# Swapping side chains on a minibinder for a YdhG-like protein

The target is a YdhG-like domain-containing protein from Rhodobacterales.

Target sequence: MSEGVSSFADTQPMPDLPDDIQTQVKKWPAPAQAHFTALRGIVHEVAQRAEIGGLTETLKWGQPSWLPTRPRIGSTLRCDWHETAPQRLSLYVHCQTTLAETMRTLYPGAFAYEGNRALHLALDAPLPEATIDHCALLTLTYHRKSA

Starting minibinder: QRFLDMALDYVERKRKQANPRERPIVDMIERLLREGDFERLMALLMAGDSGDEDARDASDIISDMLNEYQQ

In silico complex, binder last:
């Protein structure tokens, strides 16, 4: 089949990490930075594959955040590391969505869930990449009307 | 009262994390809390996931505040 170059030509390069996010993430321990880097790659790949029309990557309340640039496409995914729980990286979804409930139903063992917004990932284990891929898809397309 | 004290403590912690665009959002939420305008706070929460960026940011912090109180 076509050369590997064709595959790369069909996707947009991932943008450079915004400086403010880089400054914030550099404060985290190295395992959290590694998990963040892998997570970011998955989120950008999902955004491209789902054709959401742009991904906004910013800090919200000091937390790296991803949301569709266009309105009414999806919900925000946030990520943070807290020194009070140094062994984990946390993902957050909006508590007024059904996202955490859906994820808990589909993937009850993939994360440590807290309330209806938090999905905690252990820093001493590999990311559950396929699960995170699907959860990011659900989040970033949450408001998109089904065909 | 107990909720108001915890909510104002939460808001102050978020003010320390807020950038210049986020600071007016924090100030608005603090004002609504001190005025007891819970109807408007709930309206912000309910509209925010589908609203503009400021509405979404306000909704996020209100939802986080309520989640912390319930813990």
């Amino acid at each position: 089949m076509s050369e590997g170059v064709s595959s790369f030509a069909d996707t947009q390069p991932m943008p450079d990490l915004p400086d403010d996010i880089q400054t914030q993430v550099k404060k985290w321990p190295a395992p959290a930075q590694a998990h963040f880097t892998a997570l970011r790659g998955i989120v950008h790949e999902v955004a491209q594959r789902a054709e959401i029309g742009g991904l906004t990557e910013t800090l919200k309340w000091g937390q790296p955040s991803w949301l569709p640039t266009r309105p009414r496409i999806g919900s925000t995914l946030r990520c943070d590391w807290h020194e009070t729980a140094p062994q984990r990286l946390s993902l957050y979804v909006h508590c007024q969505t059904t996202l955490a409930e859906t994820m808990r139903t589909l993937y009850p063992g993939a994360f440590a869930y807290e309330g209806n917004r938090a999905l905690h990932l252990a820093l001493d284990a590999p990311l559950p990449e396929a699960t995170i891929d699907h959860c990011a898809l659900l989040t970033l397309t949450y408001h998109r009307k089904s065909a | 009262q107990r909720f108001l004290d915890m909510a104002l403590d939460y808001v102050e912690r978020k003010r320390k994390q807020a950038n210049p665009r986020e600071r007016p959002i924090v100030d608005m939420i603090e004002r609504l809390l001190r005025e007891g305008d819970f109807e408007r706070l709930m309206a912000l929460l309910m509209a925010g996931d589908s609203g503009d960026e400021d509405a979404r940011d306000a909704s996020d912090i209100i939802s986080d505040m309520l989640n912390e109180y319930q813990q």

All structures and binding effects here are computed rather than measured, so they may be mistaken.

## Around the target's Lys60, Trp61 and Arg78

In the starting design, which is the first template, binder Asp57 lies against target Lys60 and Trp61 and forms a salt bridge with the lysine, while binder Asp64 pairs with target Arg78 and Arg117. What do Asp57Val and Asp64Glu do together?

Predicted affinity decreases sharply, and the candidate cannot be placed reliably on the target. Valine removes a charge and glutamate shifts one outward, so either swap could disturb the pairing with this basic surface.

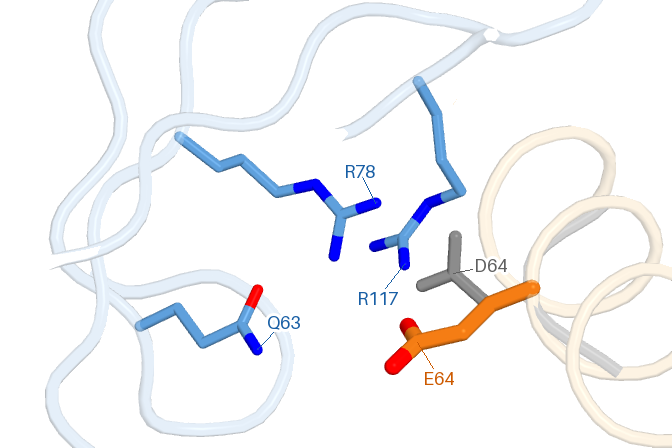
Asp64Glu is overlaid on the template's pose near target Gln63, Arg78 and Arg117, with the old side chain gray, the new one orange and target residues blue. These views use one predicted model apiece and draw its polar contacts as dashes; the text goes by what most predictions agree on, which may be fewer bonds.

Binder Leu45 rests on target Gln96, and binder Asp60 on target Arg78. How does a candidate with Leu45Phe and Asp60Ala fare?

The result is a large predicted loss, with no dependable binding arrangement. Phenylalanine may be too bulky, or alanine may leave a gap, but the effects cannot be separated.

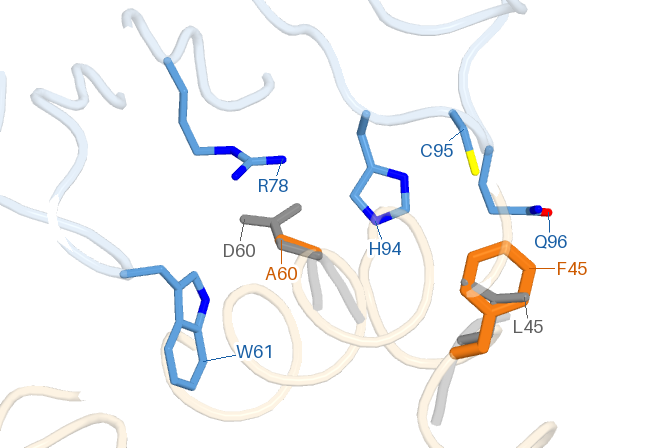
Leu45Phe and Asp60Ala are overlaid on the template's pose near target Trp61, Arg78, His94 and Gln96.

Binder Lys14, in the first helix, only grazes target Trp61 and Gln63. Does Lys14Asp matter?

It is predicted to be very damaging, and the binder's placement becomes uncertain. Such slight contacts do not explain this. Aspartate may weaken the helix or upset the binder's own charge pairing.

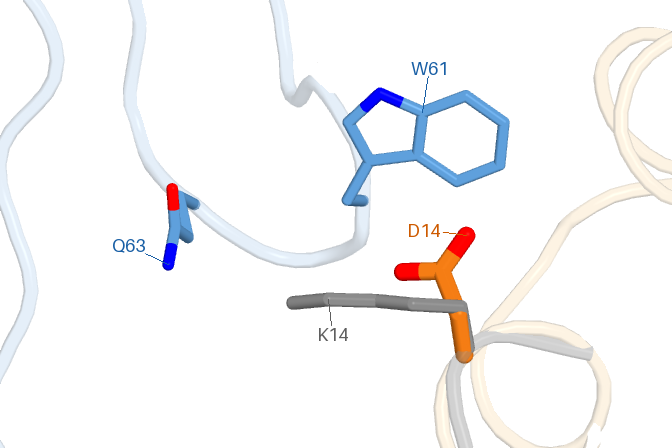
Lys14Asp is superimposed on the template's pose beside target Trp61 and Gln63.

What if Asp57Tyr alone replaces the binder aspartate that touches target Trp61 and pairs with target Lys60?

Predicted affinity decreases steeply, and no convincing complex emerges. Tyrosine, like valine earlier, cannot form the salt bridge, which suggests that this position needs its negative charge.

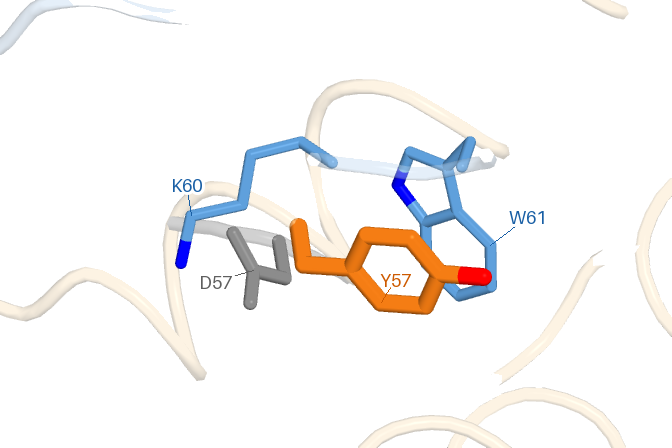
Asp57Tyr is overlaid on the template's pose next to target Lys60 and Trp61.

Binder Asp49, in a loop, hydrogen-bonds to target Ser75 and His143 and touches His94. What happens when Asp49Trp is combined with Asp64Trp, at the position paired with target Arg78 and Arg117?

The pair is predicted to be highly harmful, leaving no trustworthy pose. Two acids with polar partners give way to large neutral rings, so lost bonds or crowding at either site could be responsible.

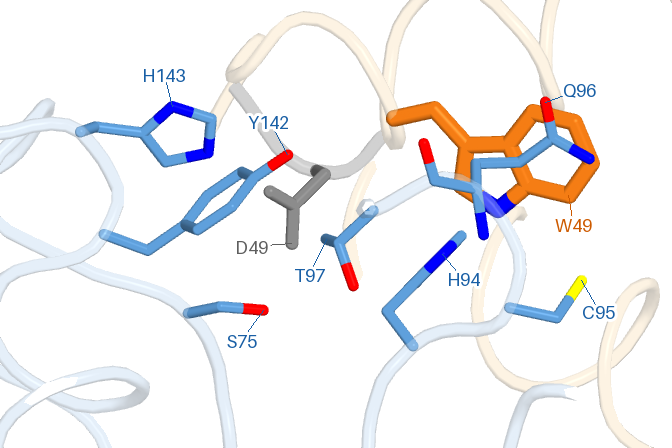
Asp49Trp is superimposed on the template's pose among target Ser75, His94, Gln96 and His143.

Binder Glu22 lies against target Trp61 and hydrogen-bonds to its backbone, and binder Glu53 forms a salt bridge with target Lys60. What follows from Glu22Tyr plus Glu53Leu?

A large predicted loss follows, with the binding geometry unresolved, so the starting design remains the template. Removing acids around target Lys60 and Trp61 is a plausible cause, though neither swap is isolated.

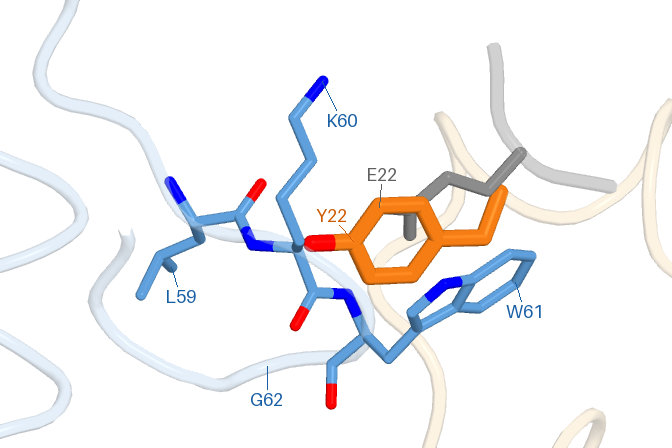
Glu22Tyr is overlaid on the template's pose by target Leu59, Lys60, Trp61 and Gly62.

## From the target's histidines to its arginines

Binder Gly48, in the loop after the third helix, has no lasting contact with the target. What does Gly48Glu do?

Predicted affinity increases, and this candidate becomes the template. Glu48 touches target His94 and takes over the hydrogen bonds to target Ser75 and His143 from binder Asp49. Binder Ser59 and Ser63 also gain contacts around target His94 and Cys95. The glutamate may reach this polar patch more comfortably than its neighbor does, letting the fourth helix settle closer.

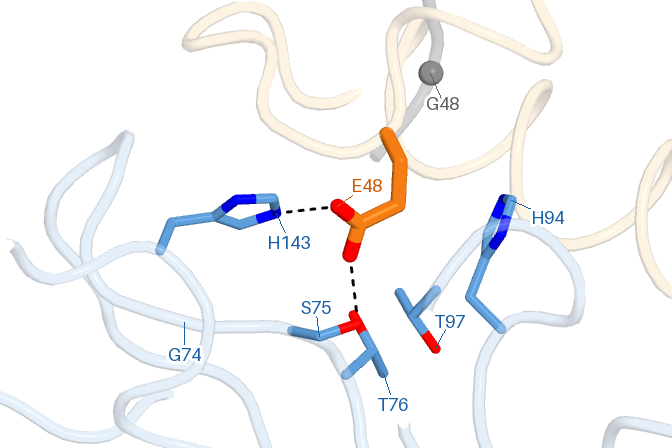
Gly48Glu is shown with target Ser75, Thr76, His94 and His143.

Binder Asn67, late in the fourth helix, touches target Arg117 and hydrogen-bonds to the backbone of target Asn116. How is Asn67Met received?

It is predicted to be tolerated, with no clear change, and is not carried forward. Methionine lies against target Cys95, Asn116 and Arg117 but gives up the hydrogen bond, so the added packing probably just offsets that loss.

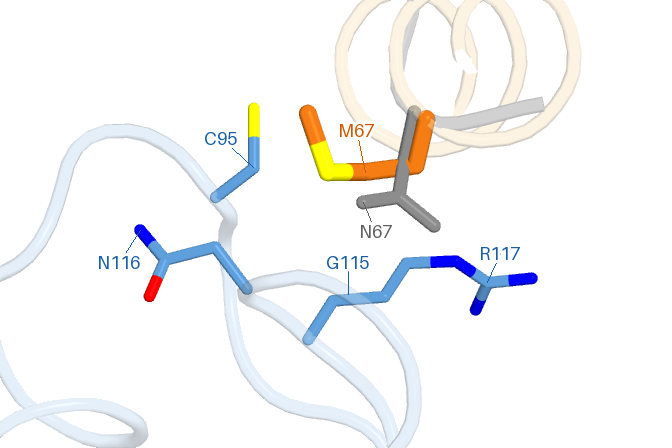
Asn67Met appears beside target Cys95, Gly115, Asn116 and Arg117.

In the current template, binder Asp60 only skims target Thr76, Arg78 and His94. What is the effect of Asp60Ile?

There is a predicted gain, and the swap joins the template. Ile60 fits against target Lys60, Thr76 and Arg78, and the backbone of binder Asp57 gains a hydrogen bond to target Trp61. Lysine and arginine have long hydrocarbon stems, and covering them seems more useful here than offering an acid that forms no salt bridge.

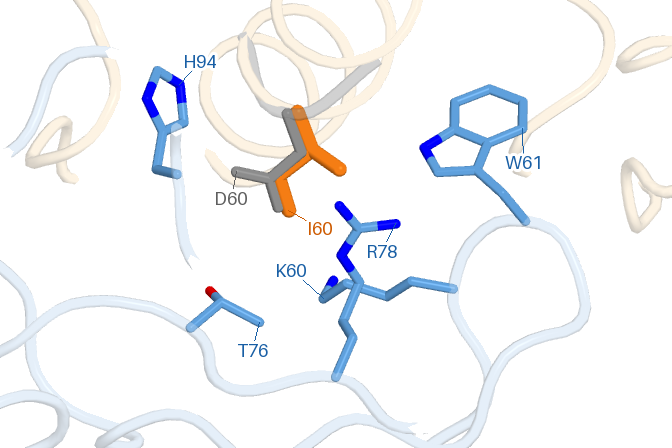
Asp60Ile is drawn among target Lys60, Trp61, Thr76, Arg78 and His94.

## The target's Trp61 and the loops around the site

Binder Ile25, in the second helix, sits against target Trp61. What comes of Ile25Lys?

This swap is predicted to be severely damaging. Lysine makes only faint contact with the tryptophan, probably because a flexible, charged side chain covers the ring less well than a branched hydrophobic one.

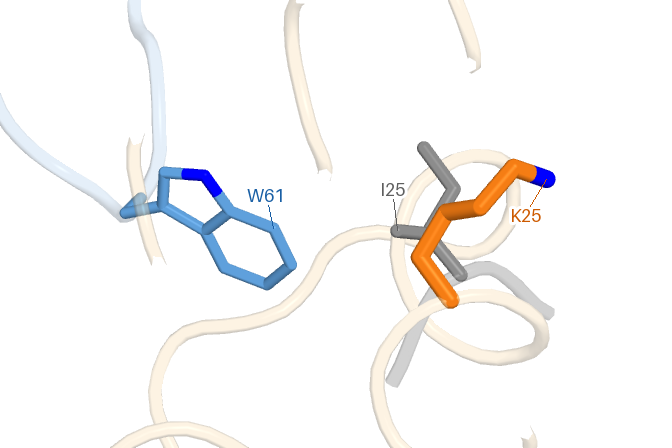
Ile25Lys is shown next to target Trp61.

Binder Asn67 now simply leans on target Arg117. Does Asn67Asp, with nearly the same shape, change anything?

It is predicted to be advantageous and is kept. Asp67 forms a salt bridge with target Arg117, hydrogen-bonds to the backbone of Asn116 and touches Cys95 and Gly115. Since methionine's extra packing made no clear difference, the charge is the likely source of the gain.

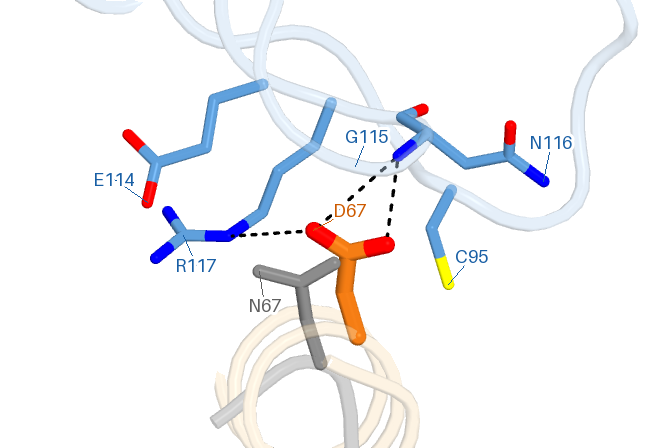
Asn67Asp is pictured with target Cys95, Gly115, Asn116 and Arg117.

Binder Leu45, in the third helix, contacts target His94 and Gln96 in this template. How does Leu45His compare?

Predicted affinity decreases, so leucine stays. Histidine hydrogen-bonds to target Gln96 but leaves His94. Some contacts form elsewhere, while binder Asp49 parts from target Arg72 and binder Ile60 from target Thr76. The new bond apparently does not repay the altered fit.

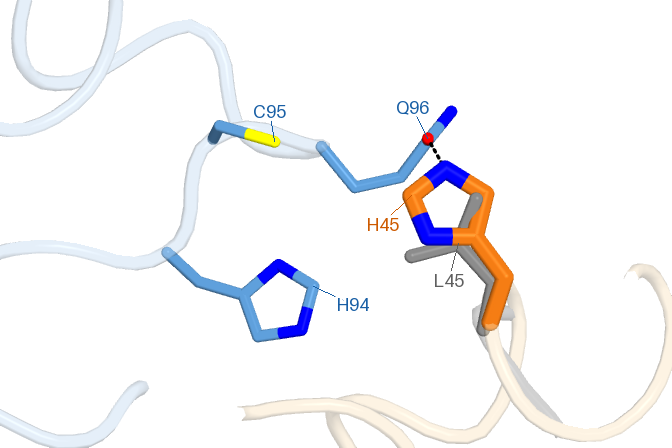
Leu45His appears with target His94, Cys95 and Gln96.

Binder Asp49 now touches target Arg72 and His143, and its backbone hydrogen-bonds to that of Arg72. What does Asp49Leu bring?

It brings a predicted loss and is dropped. Leucine still touches both residues, but the backbone bond disappears. A small acid may suit the loop's shape and the nearby arginine better than a hydrophobic group does.

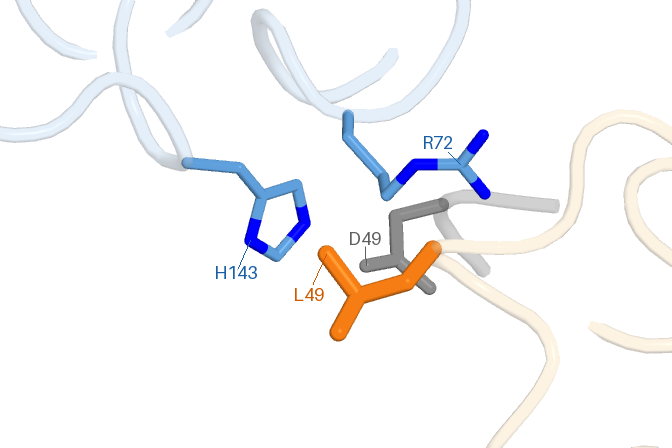
Asp49Leu is shown beside target Arg72 and His143.

Binder Lys14 makes only glancing contact with target Trp61, while binder Ser63 touches target His94 and hydrogen-bonds to the backbone of Cys95. What happens with Lys14Met and Ser63Gly?

The pair is predicted to be helpful, and both enter the template. Met14 just brushes target Trp61, Gly63 hardly meets target His94 and Cys95, and binder Ile60 now reaches Trp61. The direct contacts explain little. Methionine may suit the tryptophan's surroundings, or glycine may allow a closer approach, but neither can take the credit alone.

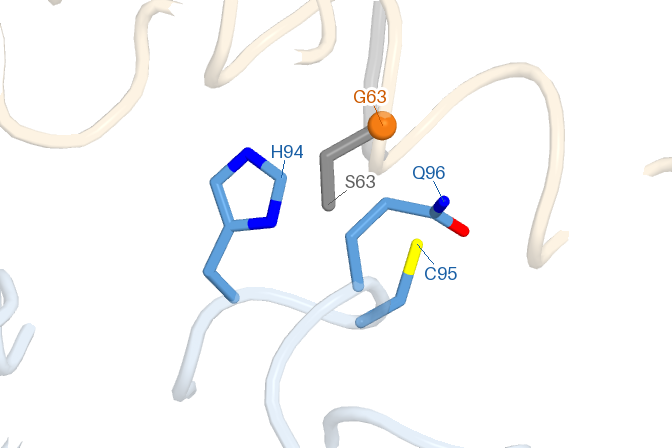
Ser63Gly is drawn with target His94, Cys95 and Gln96.

Binder Gln17, in the first helix, rests on target Trp61. What results from Gln17Arg?

Predicted affinity is essentially unchanged, and so the template stands. Arginine forms a salt bridge with target Asp80 and hydrogen-bonds to the backbone of Gly62, but leaves Trp61. Binder Asp49 also loses its backbone bond to target Arg72. These changes may cancel out.

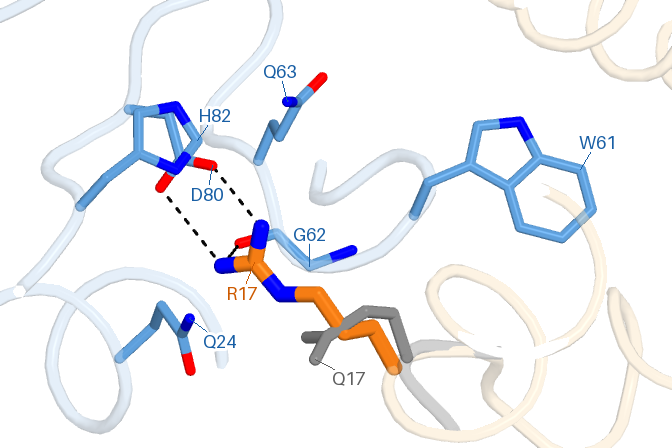
Gln17Arg is shown near target Trp61, Gly62, Gln63 and Asp80.

Binder Gln17, Val26 and Ile61 all touch target Trp61, each from a different helix. What if Gln17Arg comes with Val26Ala and Ile61Leu?

Predicted affinity increases, and all three swaps are carried forward. Arg17 again engages target Gly62 and Asp80, while binder Ala26 and Leu61 stay against Trp61. Binder Glu22 gains contact with target Lys60, and binder Asp49 leaves target Arg72. Because Gln17Arg alone is neutral, reshaped packing around the tryptophan probably contributes, whether through one of the other swaps or through the combination.

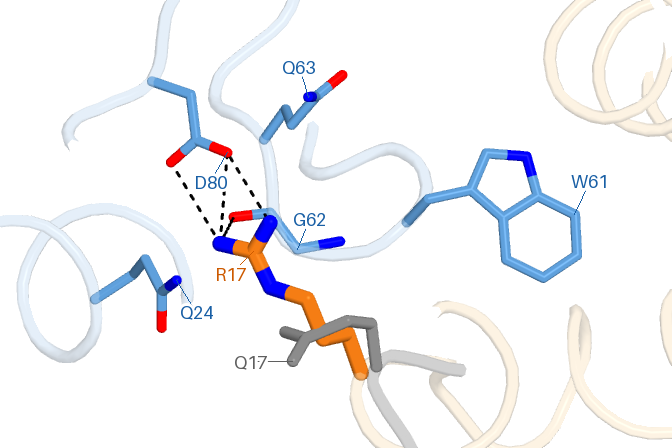
Gln17Arg is drawn in this candidate with target Gln24, Trp61, Gly62 and Asp80.

## Along the binder's fourth helix

Binder Glu53 forms a salt bridge with target Lys60, binder Asp64 with Arg78 and Arg117, and binder Glu68 with Arg117. How do Glu53Phe, Asp64Lys and Glu68Gln fare together?

They are predicted to be very harmful, and the binder adopts a different pose. Phe53 only grazes target His94, and Lys64 and Gln68 find no stable partners. Removing these acids while placing a positive charge opposite the arginines probably undoes the charge matching that orients the helix, though each swap's share is unknown.

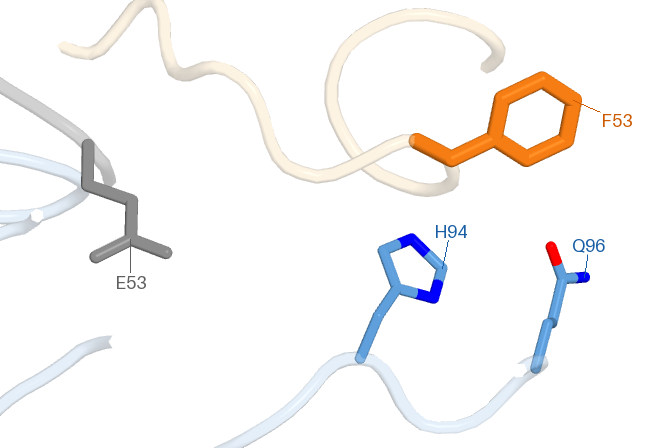
Glu53Phe is shown near target His94 and Gln96, with the template overlaid on the candidate's pose.

Binder Gly63 makes only slight contact with target Cys95. What does Gly63Arg do?

The predicted loss is large, and glycine stays. Arginine hydrogen-bonds to target His94 and Gln96 and touches Cys95. However, binder Glu48 loses its bond to target Ser75, binder Leu45 leaves Gln96, and binder Glu22 leaves Lys60. The long side chain probably wedges the surfaces apart, at a cost that its own bonds cannot cover.

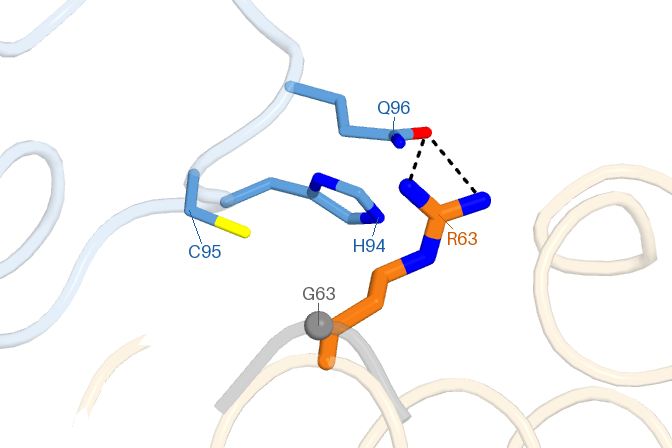
Gly63Arg appears beside target His94, Cys95 and Gln96.

## The whole interface

The best design carries Lys14Met, Gln17Arg, Val26Ala, Gly48Glu, Asp60Ile, Ile61Leu, Ser63Gly and Asn67Asp. It shows a large predicted gain over the start, and its interface is modelled with confidence.

Final minibinder: QRFLDMALDYVERMRKRANPRERPIADMIERLLREGDFERLMALLMAEDSGDEDARDASILIGDMLDEYQQ

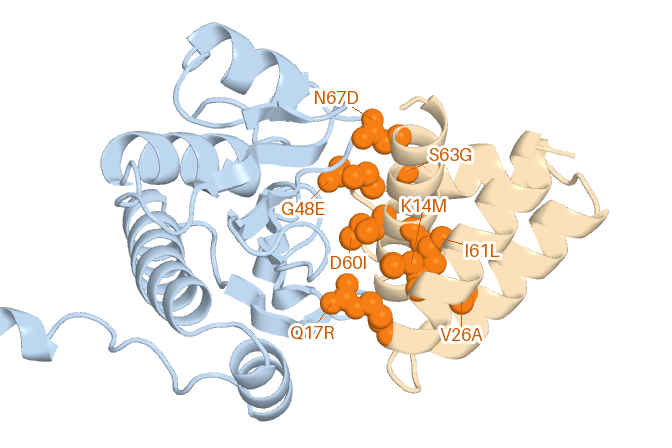
The final complex has the target in pale blue and the binder in pale orange, with side chains that differ from the start as orange spheres.

The predictions favor a hydrophobic cradle for target Trp61, made of binder Met14, Ala18, Ile25, Ala26, Ile60 and Leu61, with binder Glu22 bonding to the tryptophan's backbone. Single swaps give the clearest support to Ile25 and to Ile60, which also packs against the target's Lys60 and Arg78.

Around this core they favor acids with definite partners. Binder Glu53 and Asp57 face target Lys60, binder Asp64 faces target Arg78 and Arg117, and binder Asp67 and Glu68 also pair with Arg117. Binder Glu48 supplies hydrogen bonds to target Ser75 and His143. Nearby, the predictions prefer leucine at binder position 45, aspartate at 49 and a small residue at 63.

They argue against stripping the paired acids, and against lysine at binder position 25, aspartate at 14 or bulk at 63. A new hydrogen bond or salt bridge is not enough by itself for a predicted gain, especially when it displaces packing that is already in place.